Designing a Nanobody Against the Restriction Alleviation Protein Lar

The starting design is a nanobody that lays its CDR2 loop along a strand of bacterial Lar, while CDR3 and part of the framework cover a neighboring loop. All structures here are predicted, and each verdict on binding is computed from their interfaces rather than measured.

Lar sequence: MDITEEIELHDCPICAGAGLIEEEDHGYYVACLDCGSYTGTVGYKDEDGRKQAAERAAMLWNTGKVINSAPGE

Starting nanobody: QVQLQESGGGLVQAGGSLRLSCAASGTTLSDNPNGWYRQAPGKEREFVAAISTRGRTKYADSVKGRFTISRDNAKNTVYLQMNSLKPEDTAVYYCAVLEVYRDRGRSERYWGQGTQVTVSS

Co-folded model of the target and the binder:
């Protein structure tokens, strides 16, 4: 069962493109396939924290807290 | 190096179907978000569909119910099944993948060269 099924993602805060929630190495982040912006990873330690981490990653995305790899590198 | 090769485009009558394929090398589509975009002449490139590493799909409103994205991990290939095609779907369709390098604080986006889809009335 995908715990991200009910998590709301707004359009990308940078370009209004499509955001995808991703899981990697006991953490979640959201990334824009259109412009390459992404949130920081919200980690979890065990299954009890997994859904909360995904919800927090989505909150970062929905409030515009993203890293853009364009000129600021 | 990442290479993305689209295929399956062509000319089709309105109401018809096409299936696009994107074979990837130098990246793993099951580890990196990927999807399809399209660009009609004189218009901005627009999002069509995406699939996450865990298989969650997302579609533009204009194609929901008509297009289906899927991935074959063994072939490292992503597909776009396009049904009930309309002249408005005429565009060059591009495959894209996003590699996120969190340890370096950046991401890299890669595009294929595109495949032409033309829907005649």
């Amino acid at each position: 069962m995908d715990i991200t099924e009910e998590i709301e993602l707004h359009d990308c805060p940078i370009c209004a493109g499509a955001g995808l929630i991703e899981e990697e190495d006991h953490g979640y982040y959201v990334a824009c396939l259109d412009c390459g912006s992404y949130t920081g990873t919200v980690g979890y330690k065990d299954e009890d924290g997994r859904k909360q981490a995904a919800e927090r990653a989505a909150m970062l995305w929905n409030t515009g807290k993203v890293i853009n790899s364009a000129p600021g590198e | 190096q990442v290479q993305l090769q689209e295929s399956g485009g062509g000319l089709v009558q309105a109401g018809g179907s096409l299936r696009l394929s994107c074979a990837a090398s130098g990246t793993t589509l099951s580890d990196n978000p990927n999807g399809w975009y399209r660009q009609a002449p004189g218009k901005e490139r627009e999002f069509v569909a995406a699939i996450s590493t865990r298989g969650r799909t997302k579609y533009a409103d204009s194609v929901k119910g008509r297009f289906t994205i899927s991935r074959d991990n063994a072939k490292n290939t992503v597909y776009l099944q396009m049904n009930s095609l309309k002249p408005e779907d005429t565009a060059v369709y591009y495959c894209a993948v996003l590699e996120v390098y969190r340890d370096r604080g950046r991401s890299e986006r890669y595009w294929g060269q595109g495949t032409q889809v033309t829907v005649s009335s």

Numbering is sequential along each chain, not by an antibody scheme. CDR2 meets target Gly19 through Glu23, and CDR3 reaches target Leu33 through Tyr38. Edits are always in the binder and are made on the template, the best design so far.

1. Problem: Arg109 in CDR3 rests on target Asp34 and hydrogen-bonds to its backbone. What does p.Arg109Phe do? Solution: It is expected to enhance affinity, and this design becomes the template. The ring covers target Leu33, Asp34, Cys35 and Gly36, although binder Tyr37 lets go of Asp34. A flat, nonpolar face probably suits this loop better than a flexible, charged chain.

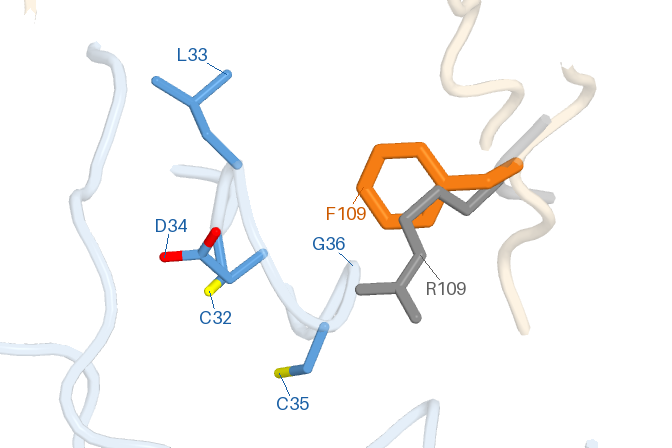
The edit p.Arg109Phe beside target Cys32 through Gly36, with the old side chain gray, the new one orange and target residues blue. Here and below, any dashes link polar atoms that lie close in one sampled model; some don't hold up in repeat predictions, and the text doesn't count them.

2. Problem: Val100 in CDR3 lies against target Tyr38. How does a larger hydrophobic residue fare in p.Val100Trp? Solution: Predicted affinity decreases sharply, and the template stays. No reliable binding arrangement emerges, so there are no contacts to read, but the indole may be too bulky for the space.

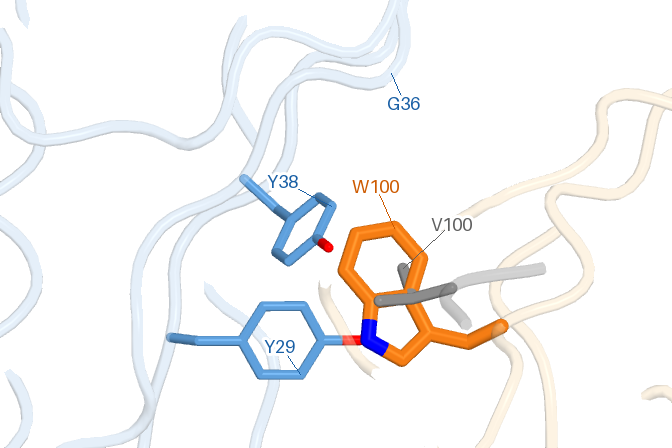
The edit p.Val100Trp, laid onto the earlier design's pose, near target Tyr29, Gly36 and Tyr38.

3. Problem: Ser52 in CDR2 touches target Glu22, while Ser107 in CDR3 touches target Tyr38 and hydrogen-bonds to Gly36 and Ser69. What follows from p.Ser52Thr with p.Ser107Thr? Solution: Predicted affinity is about the same, so neither is kept. Thr52 adds contact with target Leu20, and Thr107 retains the hydrogen bonds. Both sites seem to accept an extra methyl group.

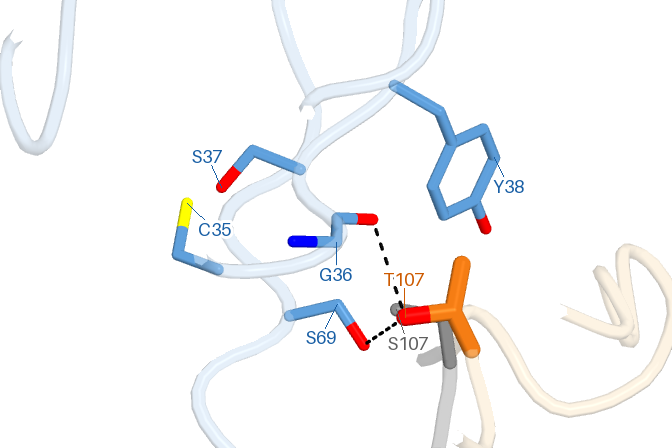
The edit p.Ser107Thr near target Gly36, Tyr38 and Ser69.

4. Problem: Pro33 in CDR1 and Ser52 both touch target Glu22, and Arg56 in CDR2 bonds to target Asp2 and Thr4. What of p.Pro33Lys, p.Ser52Glu and p.Arg56Ser together? Solution: The calculation strongly disfavors them, leaving the template in place. The complex cannot be modelled with confidence. Glu52 may repel target Glu22, and Ser56 cannot form a salt bridge, but the blame cannot be divided.

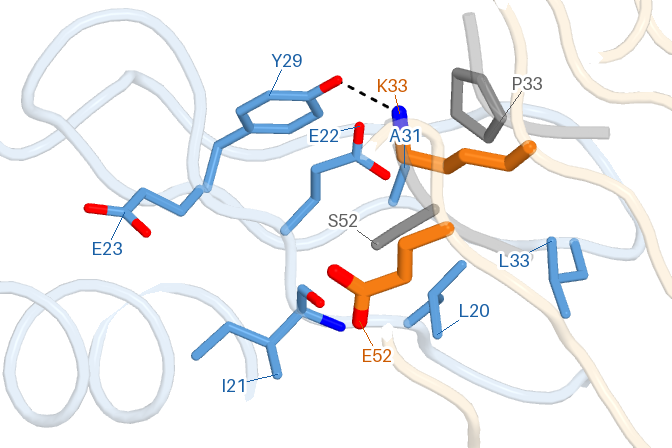
The edits p.Pro33Lys and p.Ser52Glu near target Leu20 through Glu23.

5. Problem: Binder Pro33 touches target Glu22. Arg102 in CDR3 forms a salt bridge with target Glu24, hydrogen-bonds to Thr39 and Thr41, and lies on Tyr29 and Tyr38. How do p.Pro33Ile and p.Arg102His fare? Solution: This design is expected to be a stronger binder, and both edits enter the template. Ile33 meets target Leu20, while His102 keeps the tyrosines and gives up the polar links. Binder Val100 also reaches target Tyr29. Better nonpolar packing may outweigh the lost bonds, though neither edit is tested alone.

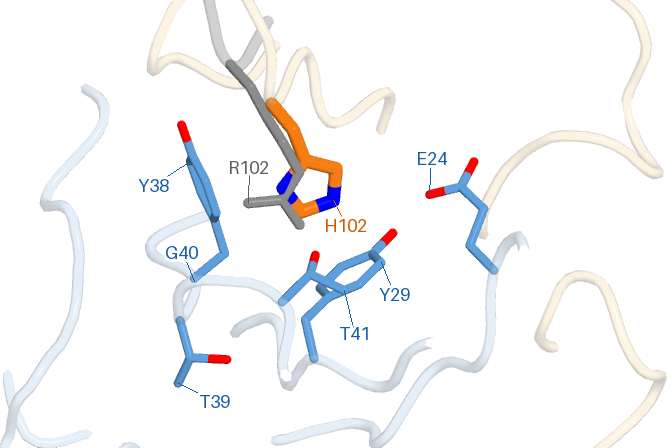
The edit p.Arg102His among target Glu24, Tyr29, Tyr38 and Thr41.

6. Problem: Binder Ile33 contacts target Leu20, and Leu98 in CDR3 contacts target Gly36. What happens when the isomers are exchanged, in p.Ile33Leu and p.Leu98Ile? Solution: Predicted affinity decreases, and the template stands. The new leucine touches target Leu20 and Glu22, Ile98 shifts to target Leu33, and binder Gly105 loses its backbone bond to target Tyr38. Branching apparently matters at one or both sites.

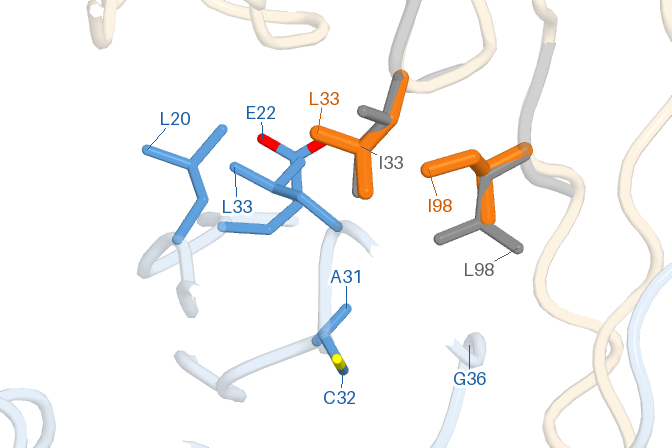
The edits p.Ile33Leu and p.Leu98Ile near target Leu20, Glu22, Leu33 and Gly36.

7. Problem: In CDR2, Ala50 touches target Leu33, and Ser52 grazes target Leu20 and Glu22. Binder Ser107 bonds to target Gly36 and Ser69. What do p.Ala50Val, p.Ser52Lys and p.Ser107Phe bring? Solution: A much weaker binder is expected, and all three are dropped. The model finds no convincing placement. Each edit enlarges a small residue, so crowding is plausible.

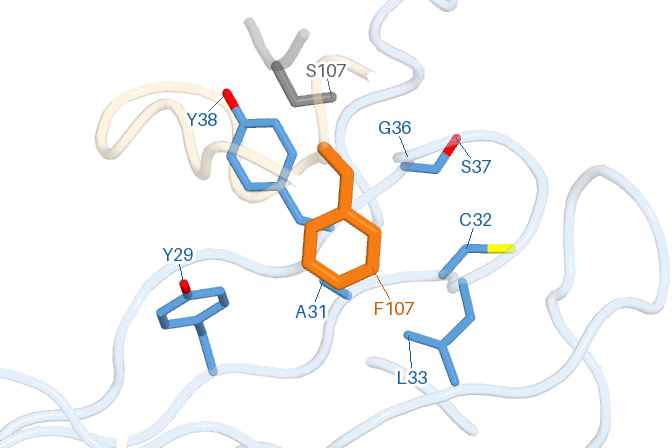
The edit p.Ser107Phe, laid onto the earlier design's pose, near target Gly36, Ser37 and Tyr38.

8. Problem: Binder Ser52 skims target Leu20 and Glu22, Thr53 in CDR2 hydrogen-bonds to target Glu22, and Gly105 in CDR3 bonds through its backbone to target Tyr38. How do p.Ser52Lys, p.Thr53His and p.Gly105Met compare? Solution: They are expected to reduce affinity greatly and are not kept. Yet those bonds survive, and Lys52 and His53 bond to the backbone of target Ile21 and Glu23, respectively. Binder Ala50 loses target Leu33, but the contacts hardly explain so large a fall.

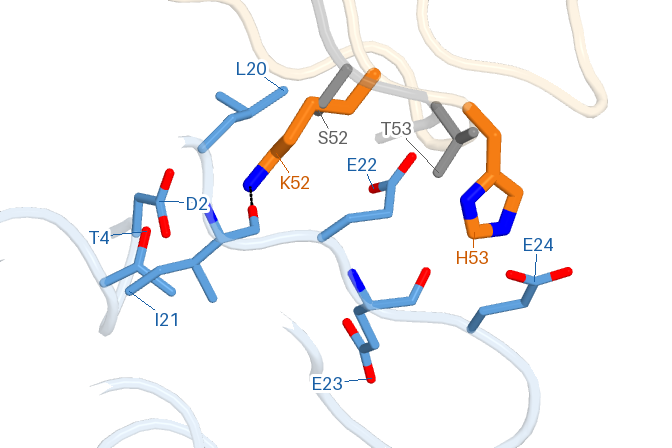
The edits p.Thr53His and p.Ser52Lys along target Leu20 through Glu24.

9. Problem: Binder Arg56 hydrogen-bonds to target Thr4 and lies against Thr4 and Ile21. Does p.Arg56Lys matter? Solution: The calculation is indifferent, so the template keeps arginine. Lysine preserves the charge and the Thr4 bond, which may be enough to offset its lost packing.

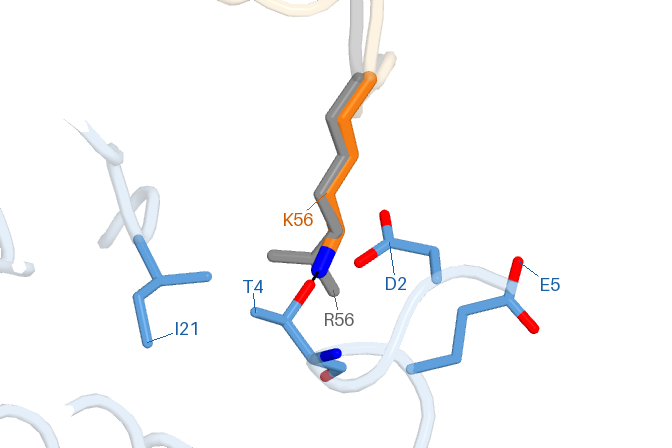
The edit p.Arg56Lys near target Asp2, Thr4, Glu5 and Ile21.

10. Problem: Arg106 in CDR3 hydrogen-bonds through its backbone to target Tyr38. What comes of p.Arg106Lys? Solution: Predicted affinity holds steady, as does the template. Lys106 makes the same bond, which probably depends little on the side chain.

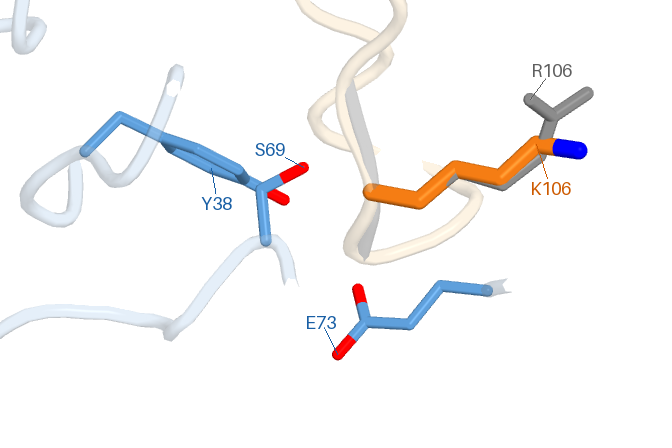
The edit p.Arg106Lys near target Tyr38, Ser69 and Glu73.

11. Problem: Arg54 in CDR2 forms a salt bridge with target Glu23 but sits near target Arg50. Binder Arg56 bonds to target Thr4, and binder Ser107 to target Gly36 and Ser69. What is the effect of p.Arg54Gln, p.Arg56Phe and p.Ser107Tyr? Solution: The set is strongly disfavored by the calculation and is discarded. Gln54 and Phe56 still touch the target but lose their polar links, and Tyr107 leaves target Tyr38 and Ser69 for Cys35 and Gly36. Removing two positive charges beside an acidic surface is one likely cost.

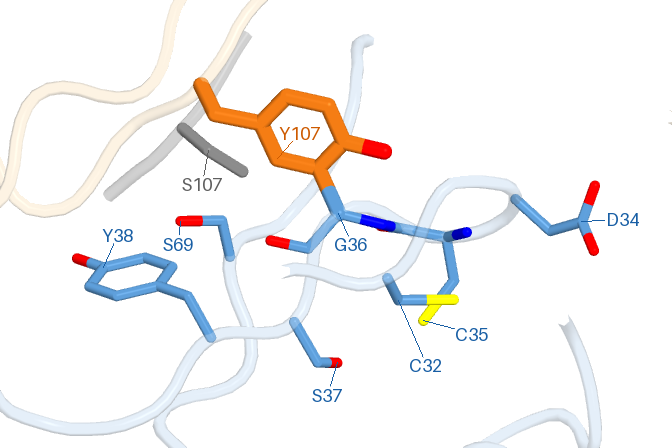
The edit p.Ser107Tyr near target Cys35, Gly36, Tyr38 and Ser69.

12. Problem: Lys58 in CDR2 hydrogen-bonds to the backbone of target Gly19. What does p.Lys58Arg change? Solution: Affinity is expected to be much the same, and the edit is set aside. Arginine keeps the bond and also touches target Ala18 and Leu33, contacts that seem to add little on their own.

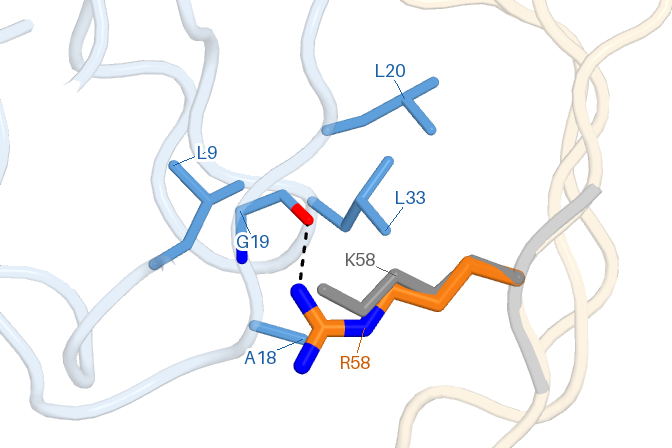
The edit p.Lys58Arg near target Ala18, Gly19 and Leu33.

13. Problem: Binder Arg106 holds target Tyr38 by a backbone bond. What happens when p.Arg106Asn removes its charge? Solution: Predicted affinity is essentially unchanged, and the template remains. Asn106 keeps the bond just as lysine does, suggesting that the main chain does the work here.

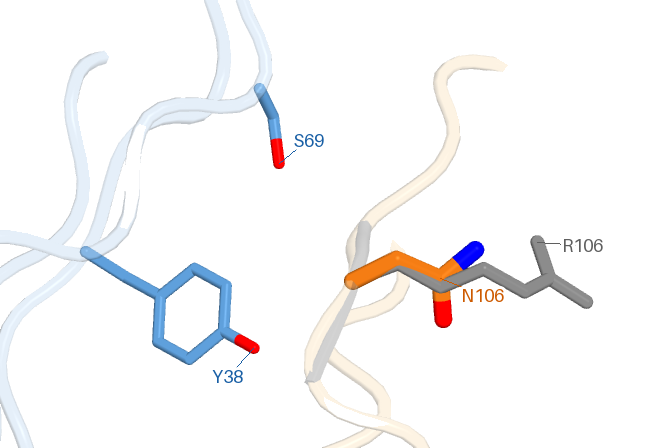
The edit p.Arg106Asn near target Tyr38 and Ser69.

14. Problem: Binder Arg54 pairs with target Glu23 near target Arg50, and binder Phe109 covers target Asp34 through Gly36. How do p.Arg54Glu and p.Phe109Leu fare? Solution: Predicted affinity decreases steeply, so neither goes forward. Glu54 now faces a like charge in target Glu23. Leu109 touches target Leu33 and Cys35, and framework Phe47 loses target Leu33. Repulsion, loss of the ring, or both could be responsible.

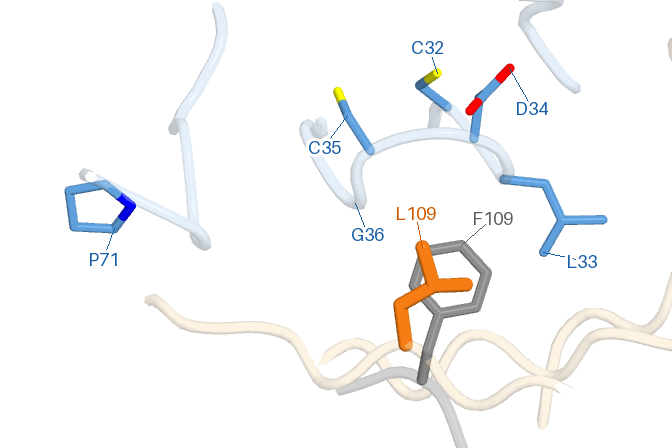
The edit p.Phe109Leu beside target Cys32 through Gly36.

15. Problem: Asp31 in CDR1 has no lasting target contact, binder Ser107 bonds to target Gly36 and Ser69, and binder Phe109 covers target Asp34 through Gly36. What follows from p.Asp31Asn, p.Ser107Asn and p.Phe109Trp? Solution: A weaker binder is expected, and the template is retained. Asn31 stays clear of the target, Asn107 loses target Ser69, and Trp109 loses target Asp34. Either loss may contribute, despite a new bond from binder His102 to target Thr41.

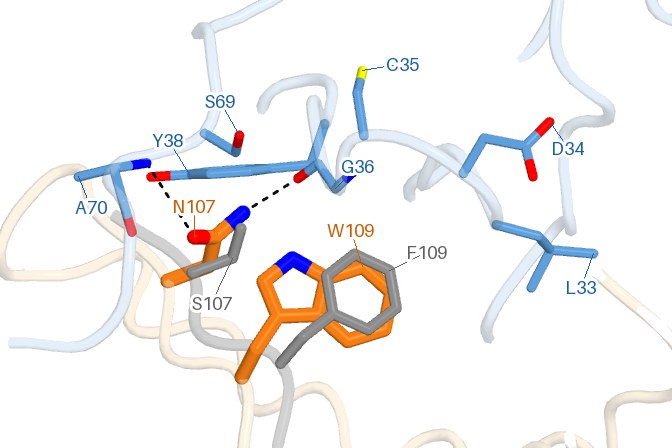
The edits p.Phe109Trp and p.Ser107Asn near target Asp34, Gly36, Tyr38 and Ser69.

16. Problem: Binder Phe109 lies across target Asp34, Cys35 and Gly36. What does p.Phe109Ser do alone? Solution: It is expected to reduce affinity severely, and phenylalanine stays. Serine scarcely reaches the loop, and binder Phe47 and Ala50 both lose target Leu33. The ring thus appears to support its neighbors' packing as well as its own.

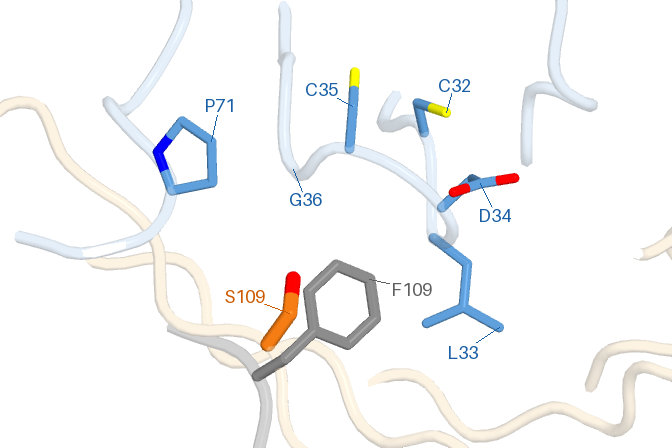
The edit p.Phe109Ser beside target Cys32 through Gly36.

17. Problem: Binder Ser52 brushes target Leu20 and Glu22, binder Arg56 bonds to target Thr4, and binder Lys58 to target Gly19. What results from p.Ser52Asn, p.Arg56Lys and p.Lys58Arg? Solution: The calculation favors this design, which becomes the template. Asn52 packs against target Leu20 and Glu22 and bonds to the Ile21 backbone. Lys56 forms salt bridges with target Asp2 and Glu5, and Arg58 adds target Ala18 and Leu33. Those two edits are each neutral alone, so the gain may come from Asn52 or from the combination. Lys52 makes the same contacts in disfavored design 8, so Asn52's contacts are no full explanation.

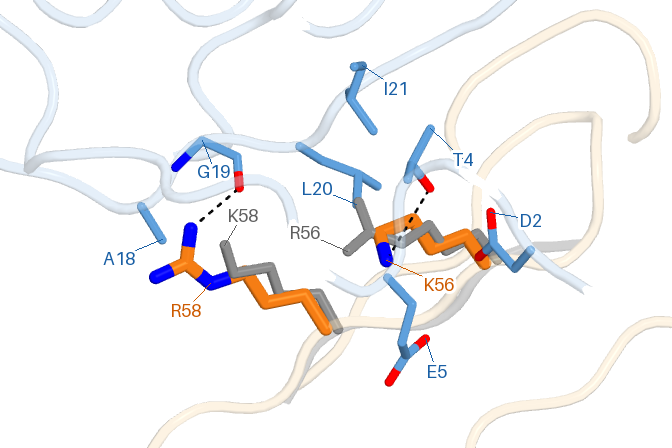
The edits p.Arg56Lys and p.Lys58Arg near target Asp2, Glu5, Ala18 and Gly19.

18. Problem: Asn32 in CDR1 only grazes target Glu22, while binder Phe109 covers target Asp34 through Gly36. What do p.Asn32His and p.Phe109Val do? Solution: This design is expected to be a far weaker binder and is not adopted. His32 makes no stable contact, and Val109 hardly meets the loop. Binder Phe47 and Ala50 again lose target Leu33, despite a new salt bridge from framework Arg45 to target Asp34. The resemblance to design 16 points toward the missing ring.

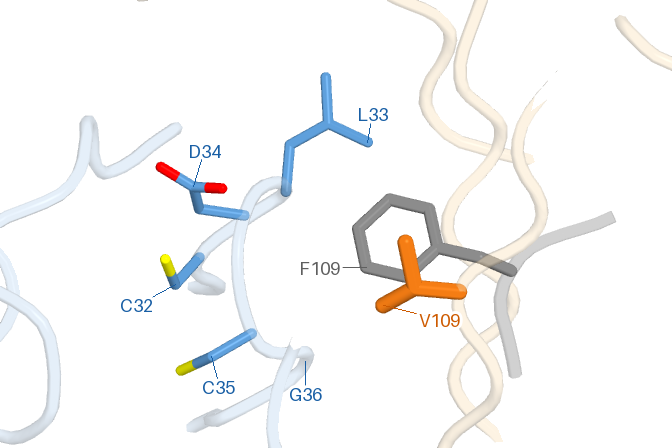
The edit p.Phe109Val beside target Cys32 through Gly36.

The best overall is design 17, which carries p.Pro33Ile, p.Ser52Asn, p.Arg56Lys, p.Lys58Arg, p.Arg102His and p.Arg109Phe. Its interface is modelled with confidence, and its predicted affinity is far above that of the starting design.

Final nanobody: QVQLQESGGGLVQAGGSLRLSCAASGTTLSDNINGWYRQAPGKEREFVAAINTRGKTRYADSVKGRFTISRDNAKNTVYLQMNSLKPEDTAVYYCAVLEVYHDRGRSEFYWGQGTQVTVSS

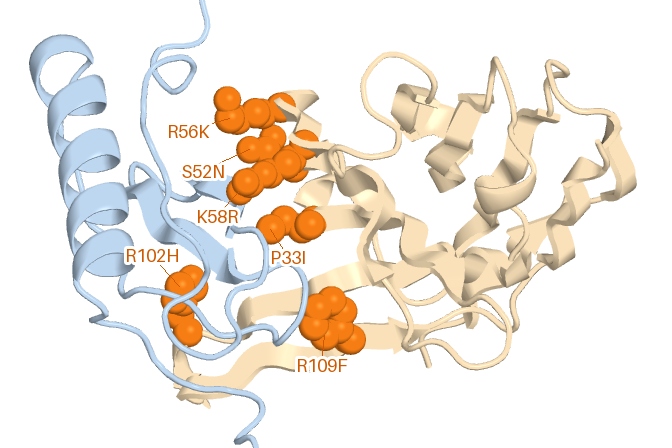
The whole final complex, with the target pale blue, the binder pale orange and side chains that differ from the start as orange spheres.

What does Lar want from a binder? The predictions most clearly favor phenylalanine at binder position 109, over target Asp34 through Gly36, with binder Tyr37, Phe47 and Ala50 gathered around target Leu33. They also favor modestly sized packing residues: Ile33 on target Leu20, Leu98 on target Gly36, and Val100 and His102 against target Tyr29 and Tyr38.

In CDR2, the favored pattern is compact polar residues at 52 and 53 to bond with the target strand, Arg54 facing target Glu23, Lys56 facing target Asp2 and Glu5, and Arg58 at the target Gly19 backbone. In CDR3, position 107 suits serine or threonine, which keep the bonds to target Gly36 and Ser69, while 106 works through its backbone and accepts arginine, lysine or asparagine.

The predictions argue against tryptophan at 100 and a small residue at 109. With less certainty, because these edits come in groups, they also disfavor charged residues at 52, aromatic rings at 107, and loss of the positive charges at 54 and 56.